# Mutating a minibinder against a Kribbella HEAT repeat protein

The target is a HEAT repeat protein from Kribbella. Its site is mostly helical, mixing aromatic, small nonpolar and charged side chains, and includes an N-terminal loop.

Target sequence: MKPIRLPLREEFAALLTKLVAAVGEAPDLYADYGRWQLYRVAAADAGLRELLLSVVEEEPDRALARAVVVYMLEQVGPDEHAQWIERLGEGEREFAERRSTEWRVLLRAREHALSRDEVETSLDGWSDWLQLRIPPYVEAEARRIIEERGRTARIRQLAKAPNDLKN

Starting minibinder, 87 residues: MKLTKEQKEELKEEFREFLKEHFDEELTEDQLSYVVAKAKILFESGNSDYDPEEVDEEGLAKLSSFGKQWLKENDVDEFLKEVEELE

Every structure and outcome here is computed, and none comes from an experiment. Each mutant is made from, and compared with, the incumbent, the best design so far. Residues belong to the binder unless assigned to the target.

## S45R/D51E

What follows from lengthening two polar side chains?

Result: The mutant is predicted to bind worse. Ser45, in helix 2, lay against target Trp36 and Ala67, while Asp51 paired with target Arg154. No reliable pose emerges; arginine may be too bulky, but neither mutation is isolated.

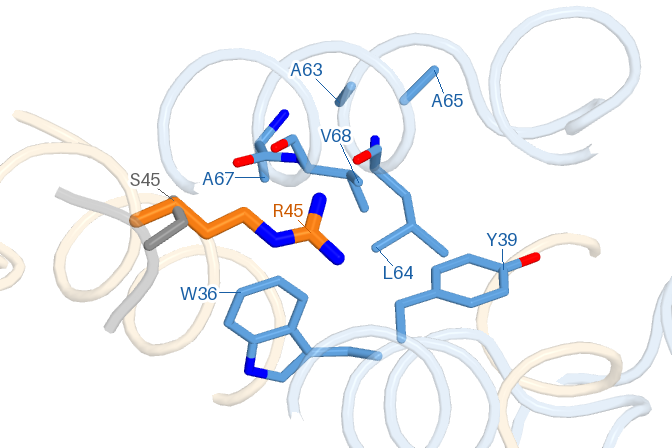
S45R overlaid on the earlier pose, with the old side chain gray, the new orange, and target residues including Trp36 and Ala67 blue. Here and below, any dashes link polar atoms that lie close in one sampled model; the discussion ignores those that don't recur across predictions.

## L42Q/L86I

How does replacing two leucines affect the interface?

Result: Predicted binding is about the same, and the incumbent stays. Either residue at 42 only grazes target Ala63 and Ala67. Ile86 gives up leucine's contact with target Ile4, but the pose shifts and Asp49 gains a salt bridge to target Arg133, perhaps compensating.

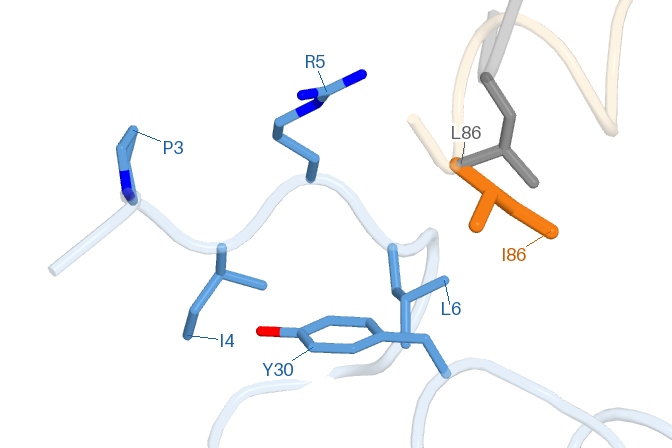
L86I with target Ile4, Leu6 and Tyr30.

## S33P/S45I

What if two helix 2 serines become proline and isoleucine?

Result: The pair is computed to be unfavorable, leaving the pose uncertain. Ser33 only brushed target Met1. Proline could distort the helix, or isoleucine could crowd target Trp36 and Ala67.

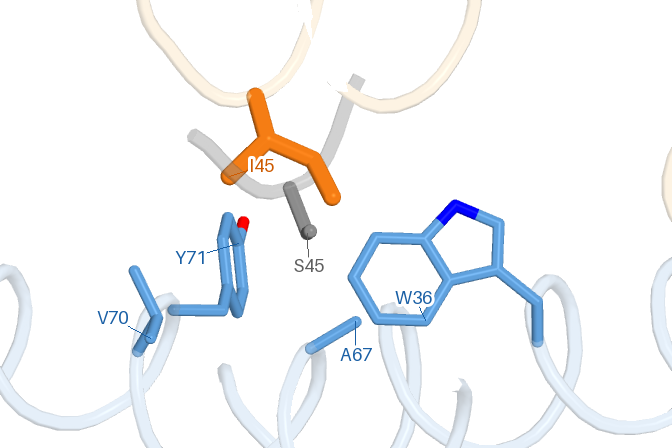
S45I with target Trp36, Ala67, Val70 and Tyr71.

## I41V/D49M

How do a shorter hydrophobe and a neutralized loop residue fare?

Result: This mutant is predicted to bind worse and cannot be placed reliably. Ile41 rested on target Asp32, Tyr33 and Trp36; Asp49 paired with target Arg98 and Arg99. Reduced packing or lost charge could be responsible.

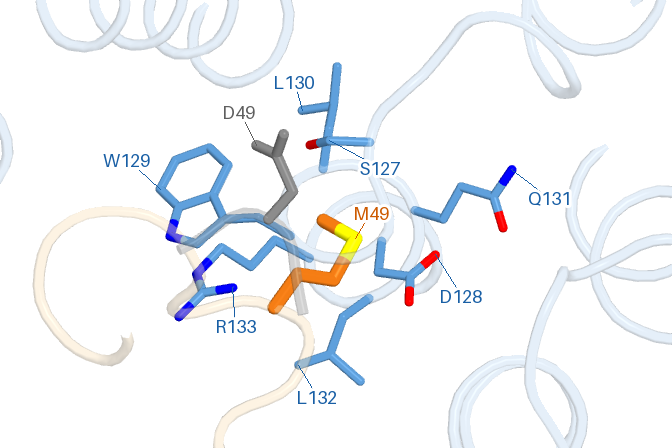
D49M on the earlier pose, with target Trp129, Leu132 and Arg133.

## S45A

What does removing the Ser45 hydroxyl do?

Result: The mutant is predicted to bind better and becomes the incumbent. Alanine keeps the contacts with target Trp36 and Ala67, a nonpolar patch that probably suits a methyl better than a hydroxyl. As the pose shifts, the Gly46 backbone hydrogen-bonds to target Trp129 and Ser48 reaches target Tyr71 and Glu74, while Asn47 leaves target Val70 and Phe95.

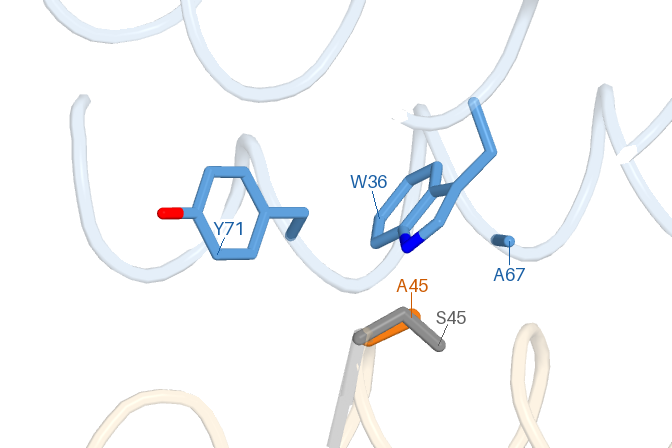
S45A with target Trp36, Ala67 and Tyr71.

## E44F/E87D

What if one glutamate turns aromatic and another shortens?

Result: The combination is computed to be highly unfavorable, with no dependable pose. Glu44 hydrogen-bonded to target Tyr33 and Trp36 and formed a salt bridge with target Arg40; phenylalanine can do neither. That plausibly matters more than shortening Glu87, which touched target Pro7.

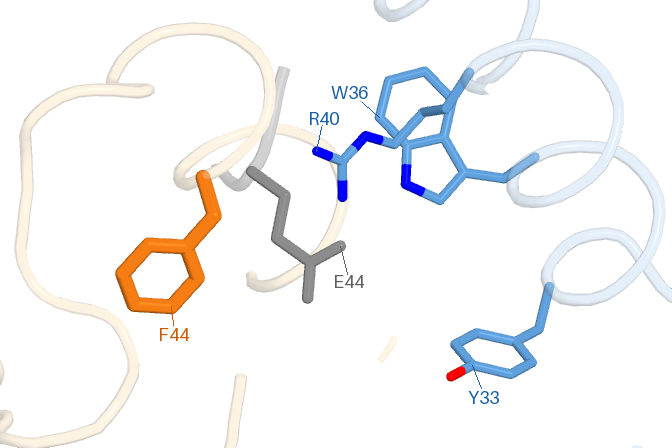
E44F with target Tyr33, Trp36 and Arg40.

## E29L/E44R

How do leucine and arginine compare with two helix 2 glutamates?

Result: The mutant is predicted to bind far worse, and its placement is unresolved. Glu29 had no lasting contact, so suspicion falls on Arg44, which would bring positive charge toward target Arg40.

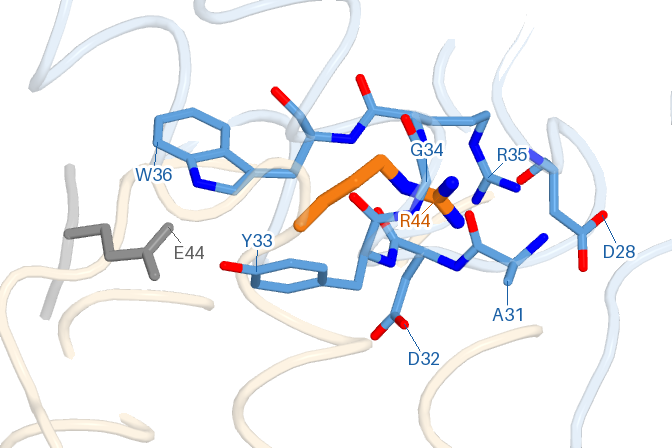
E44R on the earlier pose, with target Asp32, Tyr33 and Trp36.

## D56Q

Does the loop residue Asp56 matter?

Result: Glutamine here is computed to be unfavorable. Neither residue touches the target consistently, so the effect seems indirect. The pose moves, and the hydrogen bonds from Gly46 to target Trp129 and from Ser48 to target Glu74 disappear.

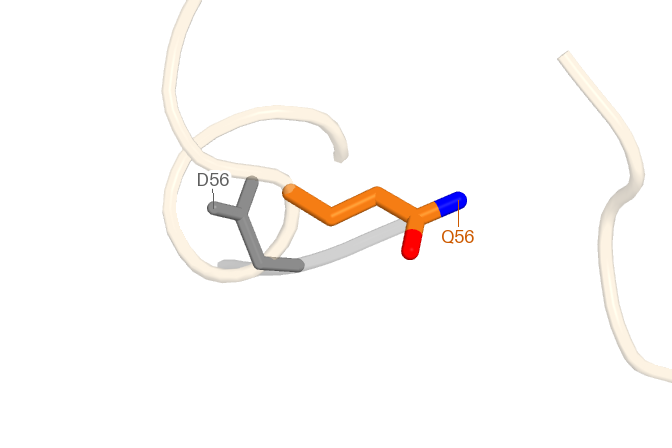
D56Q with the old binder on the new pose and no target residue near enough to draw.

## A45T/S48D

What comes of adding a branch at 45 and a charge at 48?

Result: This design is predicted to bind much worse and lacks a trustworthy pose. Threonine may crowd target Trp36 and Ala67, while aspartate may repel target Glu74, formerly the hydrogen-bond partner of Ser48.

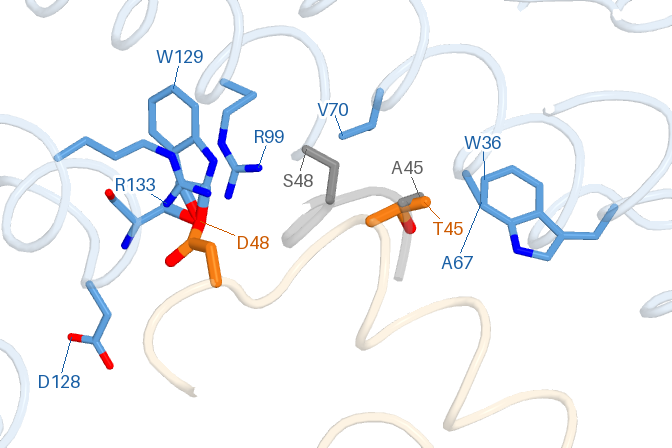
A45T/S48D with target Trp36, Ala67, Arg99 and Trp129.

## K38R/K62R

Are lysine and arginine interchangeable here?

Result: The exchange is computed to be unfavorable. Arg38 keeps the salt bridges to target Asp32 and Asp61 but leaves target Ala63. In the shifted pose, Arg62 loses the bridge to target Asp128 and approaches target Arg154, so repulsion may contribute.

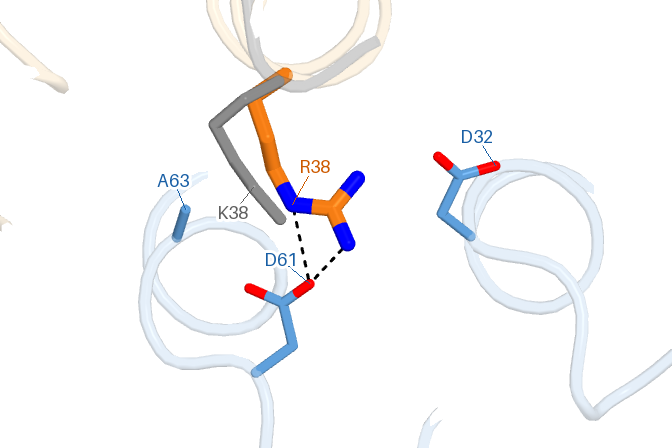
K38R with target Asp32, Asp61 and Ala63.

## K38L

What if position 38 becomes hydrophobic?

Result: With leucine, the design is predicted to bind far worse, and no clear pose remains. Lys38 bridged target Asp32 and Asp61, which suggests that this acidic pair needs a positive partner.

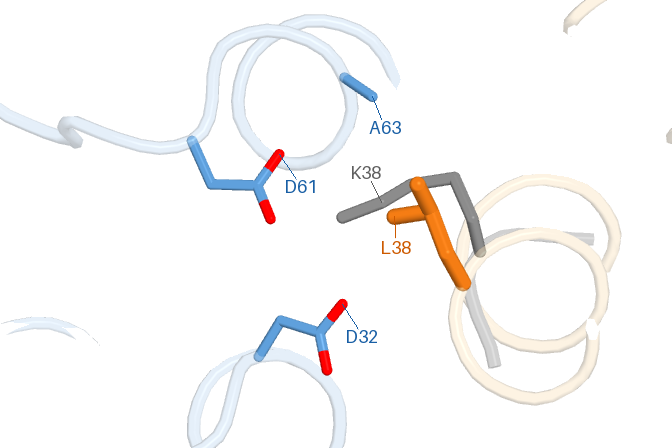
K38L on the earlier pose, with target Asp32, Asp61 and Ala63.

## A37N/K40R

How do two larger polar side chains on helix 2 fare?

Result: They are computed to be strongly favorable, and both enter the incumbent. Ala37 only skimmed target Tyr33, whereas Asn37 packs against it. Binder Arg40 keeps lysine's contact with that tyrosine and adds a hydrogen bond. Fuller engagement of the tyrosine probably helps, though neither mutation earns separate credit.

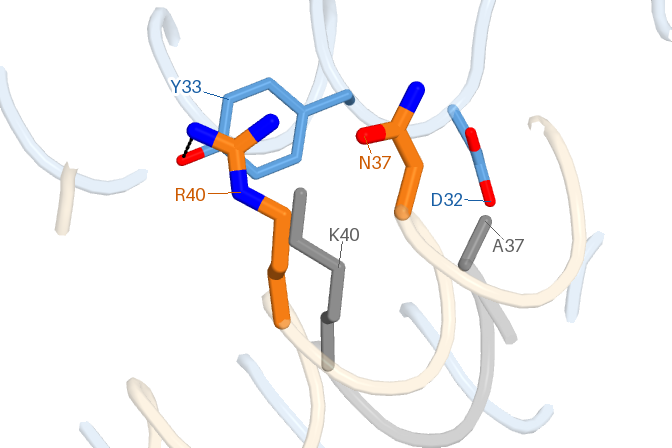
A37N/K40R with target Asp32 and Tyr33.

## Q31M/E73S

What do methionine at 31 and serine at 73 change?

Result: The mutant is predicted to bind better and takes over as incumbent. Unlike Gln31, Met31 settles against target Ile4, a plausible hydrophobic gain. Ser73 drops a marginal contact with target Arg66, and elsewhere Leu86 meets target Leu6. The mutations' contributions remain unseparated.

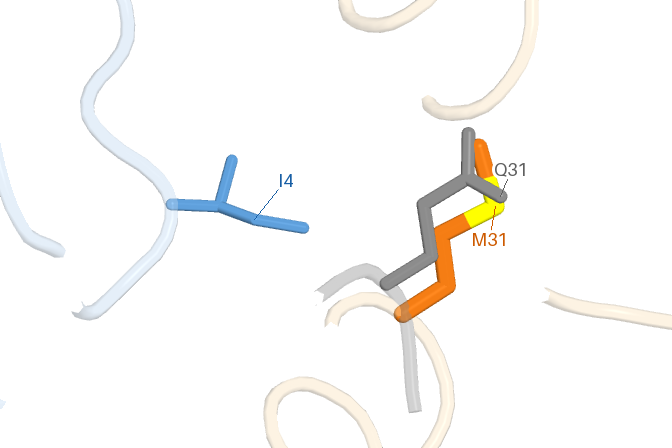
Q31M with target Ile4.

## N47D/E54V

What if one loop position gains a negative charge and another loses one?

Result: The pair is computed to be very unfavorable. Asn47 hydrogen-bonded to target Arg133; Asp47 instead forms a salt bridge with target Arg66 and contacts target Phe95 and Arg99. Position 54 has no stable partner before or after.

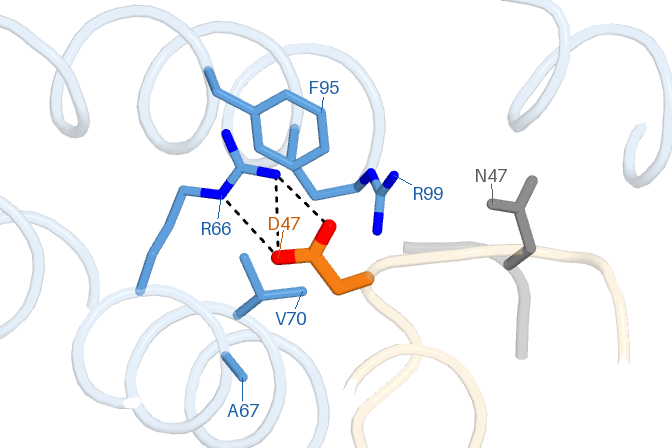
N47D with target Arg66, Phe95 and Arg99, the old binder overlaid on the new pose.

## D51E/E87K

What follows from lengthening Asp51 and reversing the last residue's charge?

Result: The mutant is predicted to bind worse. Neither position holds a persistent target contact in either design, so the contacts leave this unexplained.

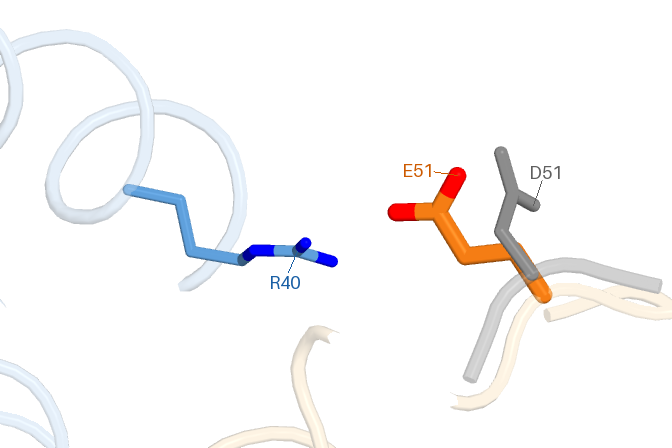
D51E with target Arg40.

## Y34K/N47D

How does Asp47 fare alongside lysine at 34?

Result: Together they are computed to be highly unfavorable. Tyr34 lay against target Ile4 and Asp32, whereas lysine scarcely reaches the isoleucine. Asp47 again trades target Arg133 for target Arg66, so the cost of Y34K itself is unclear.

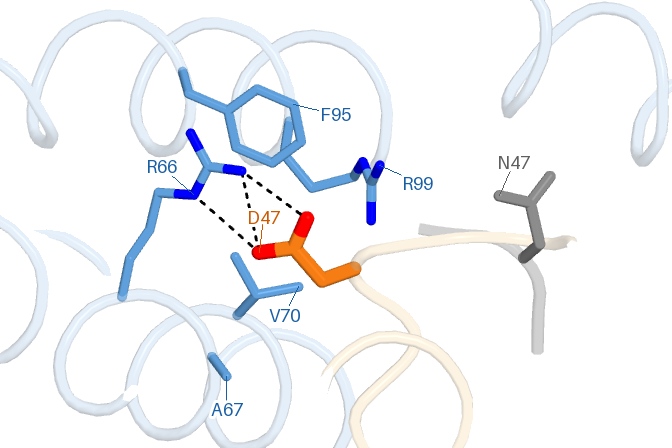
N47D with target Arg66, Val70 and Phe95, the old binder placed on the new pose.

## N47D

What does Asp47 do alone?

Result: The single mutant is predicted to bind far worse, despite its salt bridge to target Arg66. All three Asp47 mutants lose this position's hydrogen bond to target Arg133 and the contact between Ala45 and target Val70. The new charge may pull the loop out of a better arrangement.

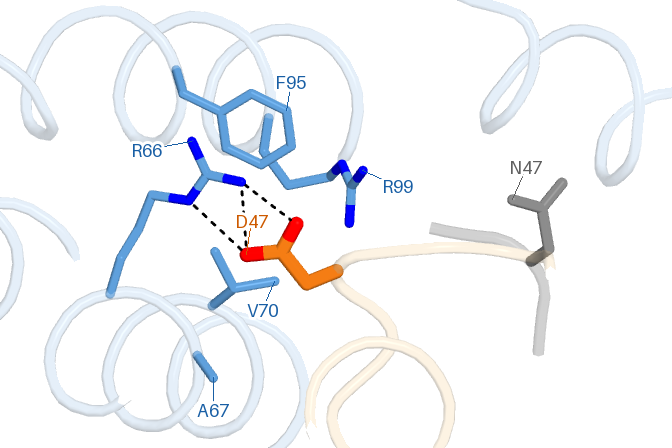
N47D with target Arg66, Ala67 and Val70, the old binder superposed on the new pose.

## E29A/E58N

What if two helical glutamates lose their charge?

Result: The change is computed to be strongly unfavorable, with no credible pose. Glu29 only grazed target Met1, while Glu58 leaned on target Arg154. Removing an acid beside that arginine may hurt, as may asparagine's weaker helix preference.

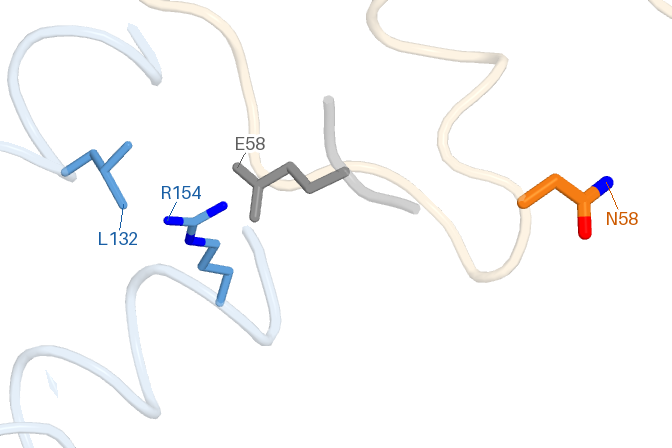
E58N on the earlier pose, with target Leu132 and Arg154.

## Q31M/A37N/K40R/S45A/E73S

The best design carries these five mutations. Its interface is confidently modelled, and it is predicted to bind far better than the start.

Final sequence: MKLTKEQKEELKEEFREFLKEHFDEELTEDMLSYVVNKARILFEAGNSDYDPEEVDEEGLAKLSSFGKQWLKSNDVDEFLKEVEELE

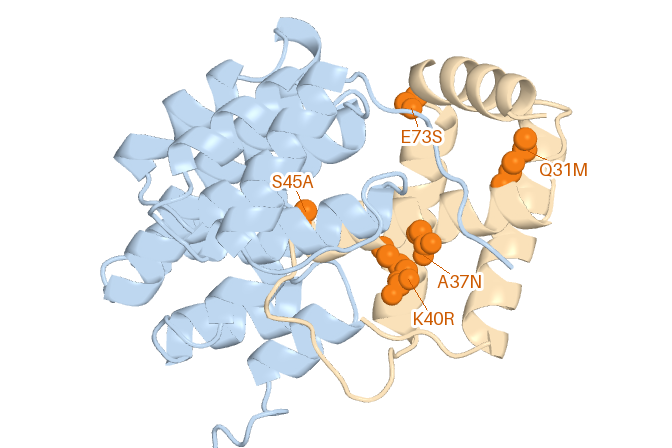
The final complex, with the target pale blue, the binder pale orange and mutated side chains as orange spheres.

## What this target wants

The predictions favor an interface built on helix 2. Position 38 needs a positive charge for target Asp32 and Asp61, and position 45 suits a small nonpolar side chain against target Trp36, Ala67 and Val70. In the following loop, neutral Asn47 is preferred, facing target Arg133.

Paired mutations give less direct support to hydrophobic Met31 and aromatic Tyr34 on target Ile4, polar Asn37 and Arg40 near target Tyr33, and Ile41 against target Tyr33 and Trp36. They likewise point to acidic Glu44 opposite target Arg40, Glu58 beside target Arg154, and Lys62 opposite target Asp128.

The predictions argue against leucine at 38 and aspartate at 47, and probably against bulk at 45 or losing the acid at 44. A new salt bridge is best judged together with the contacts it displaces.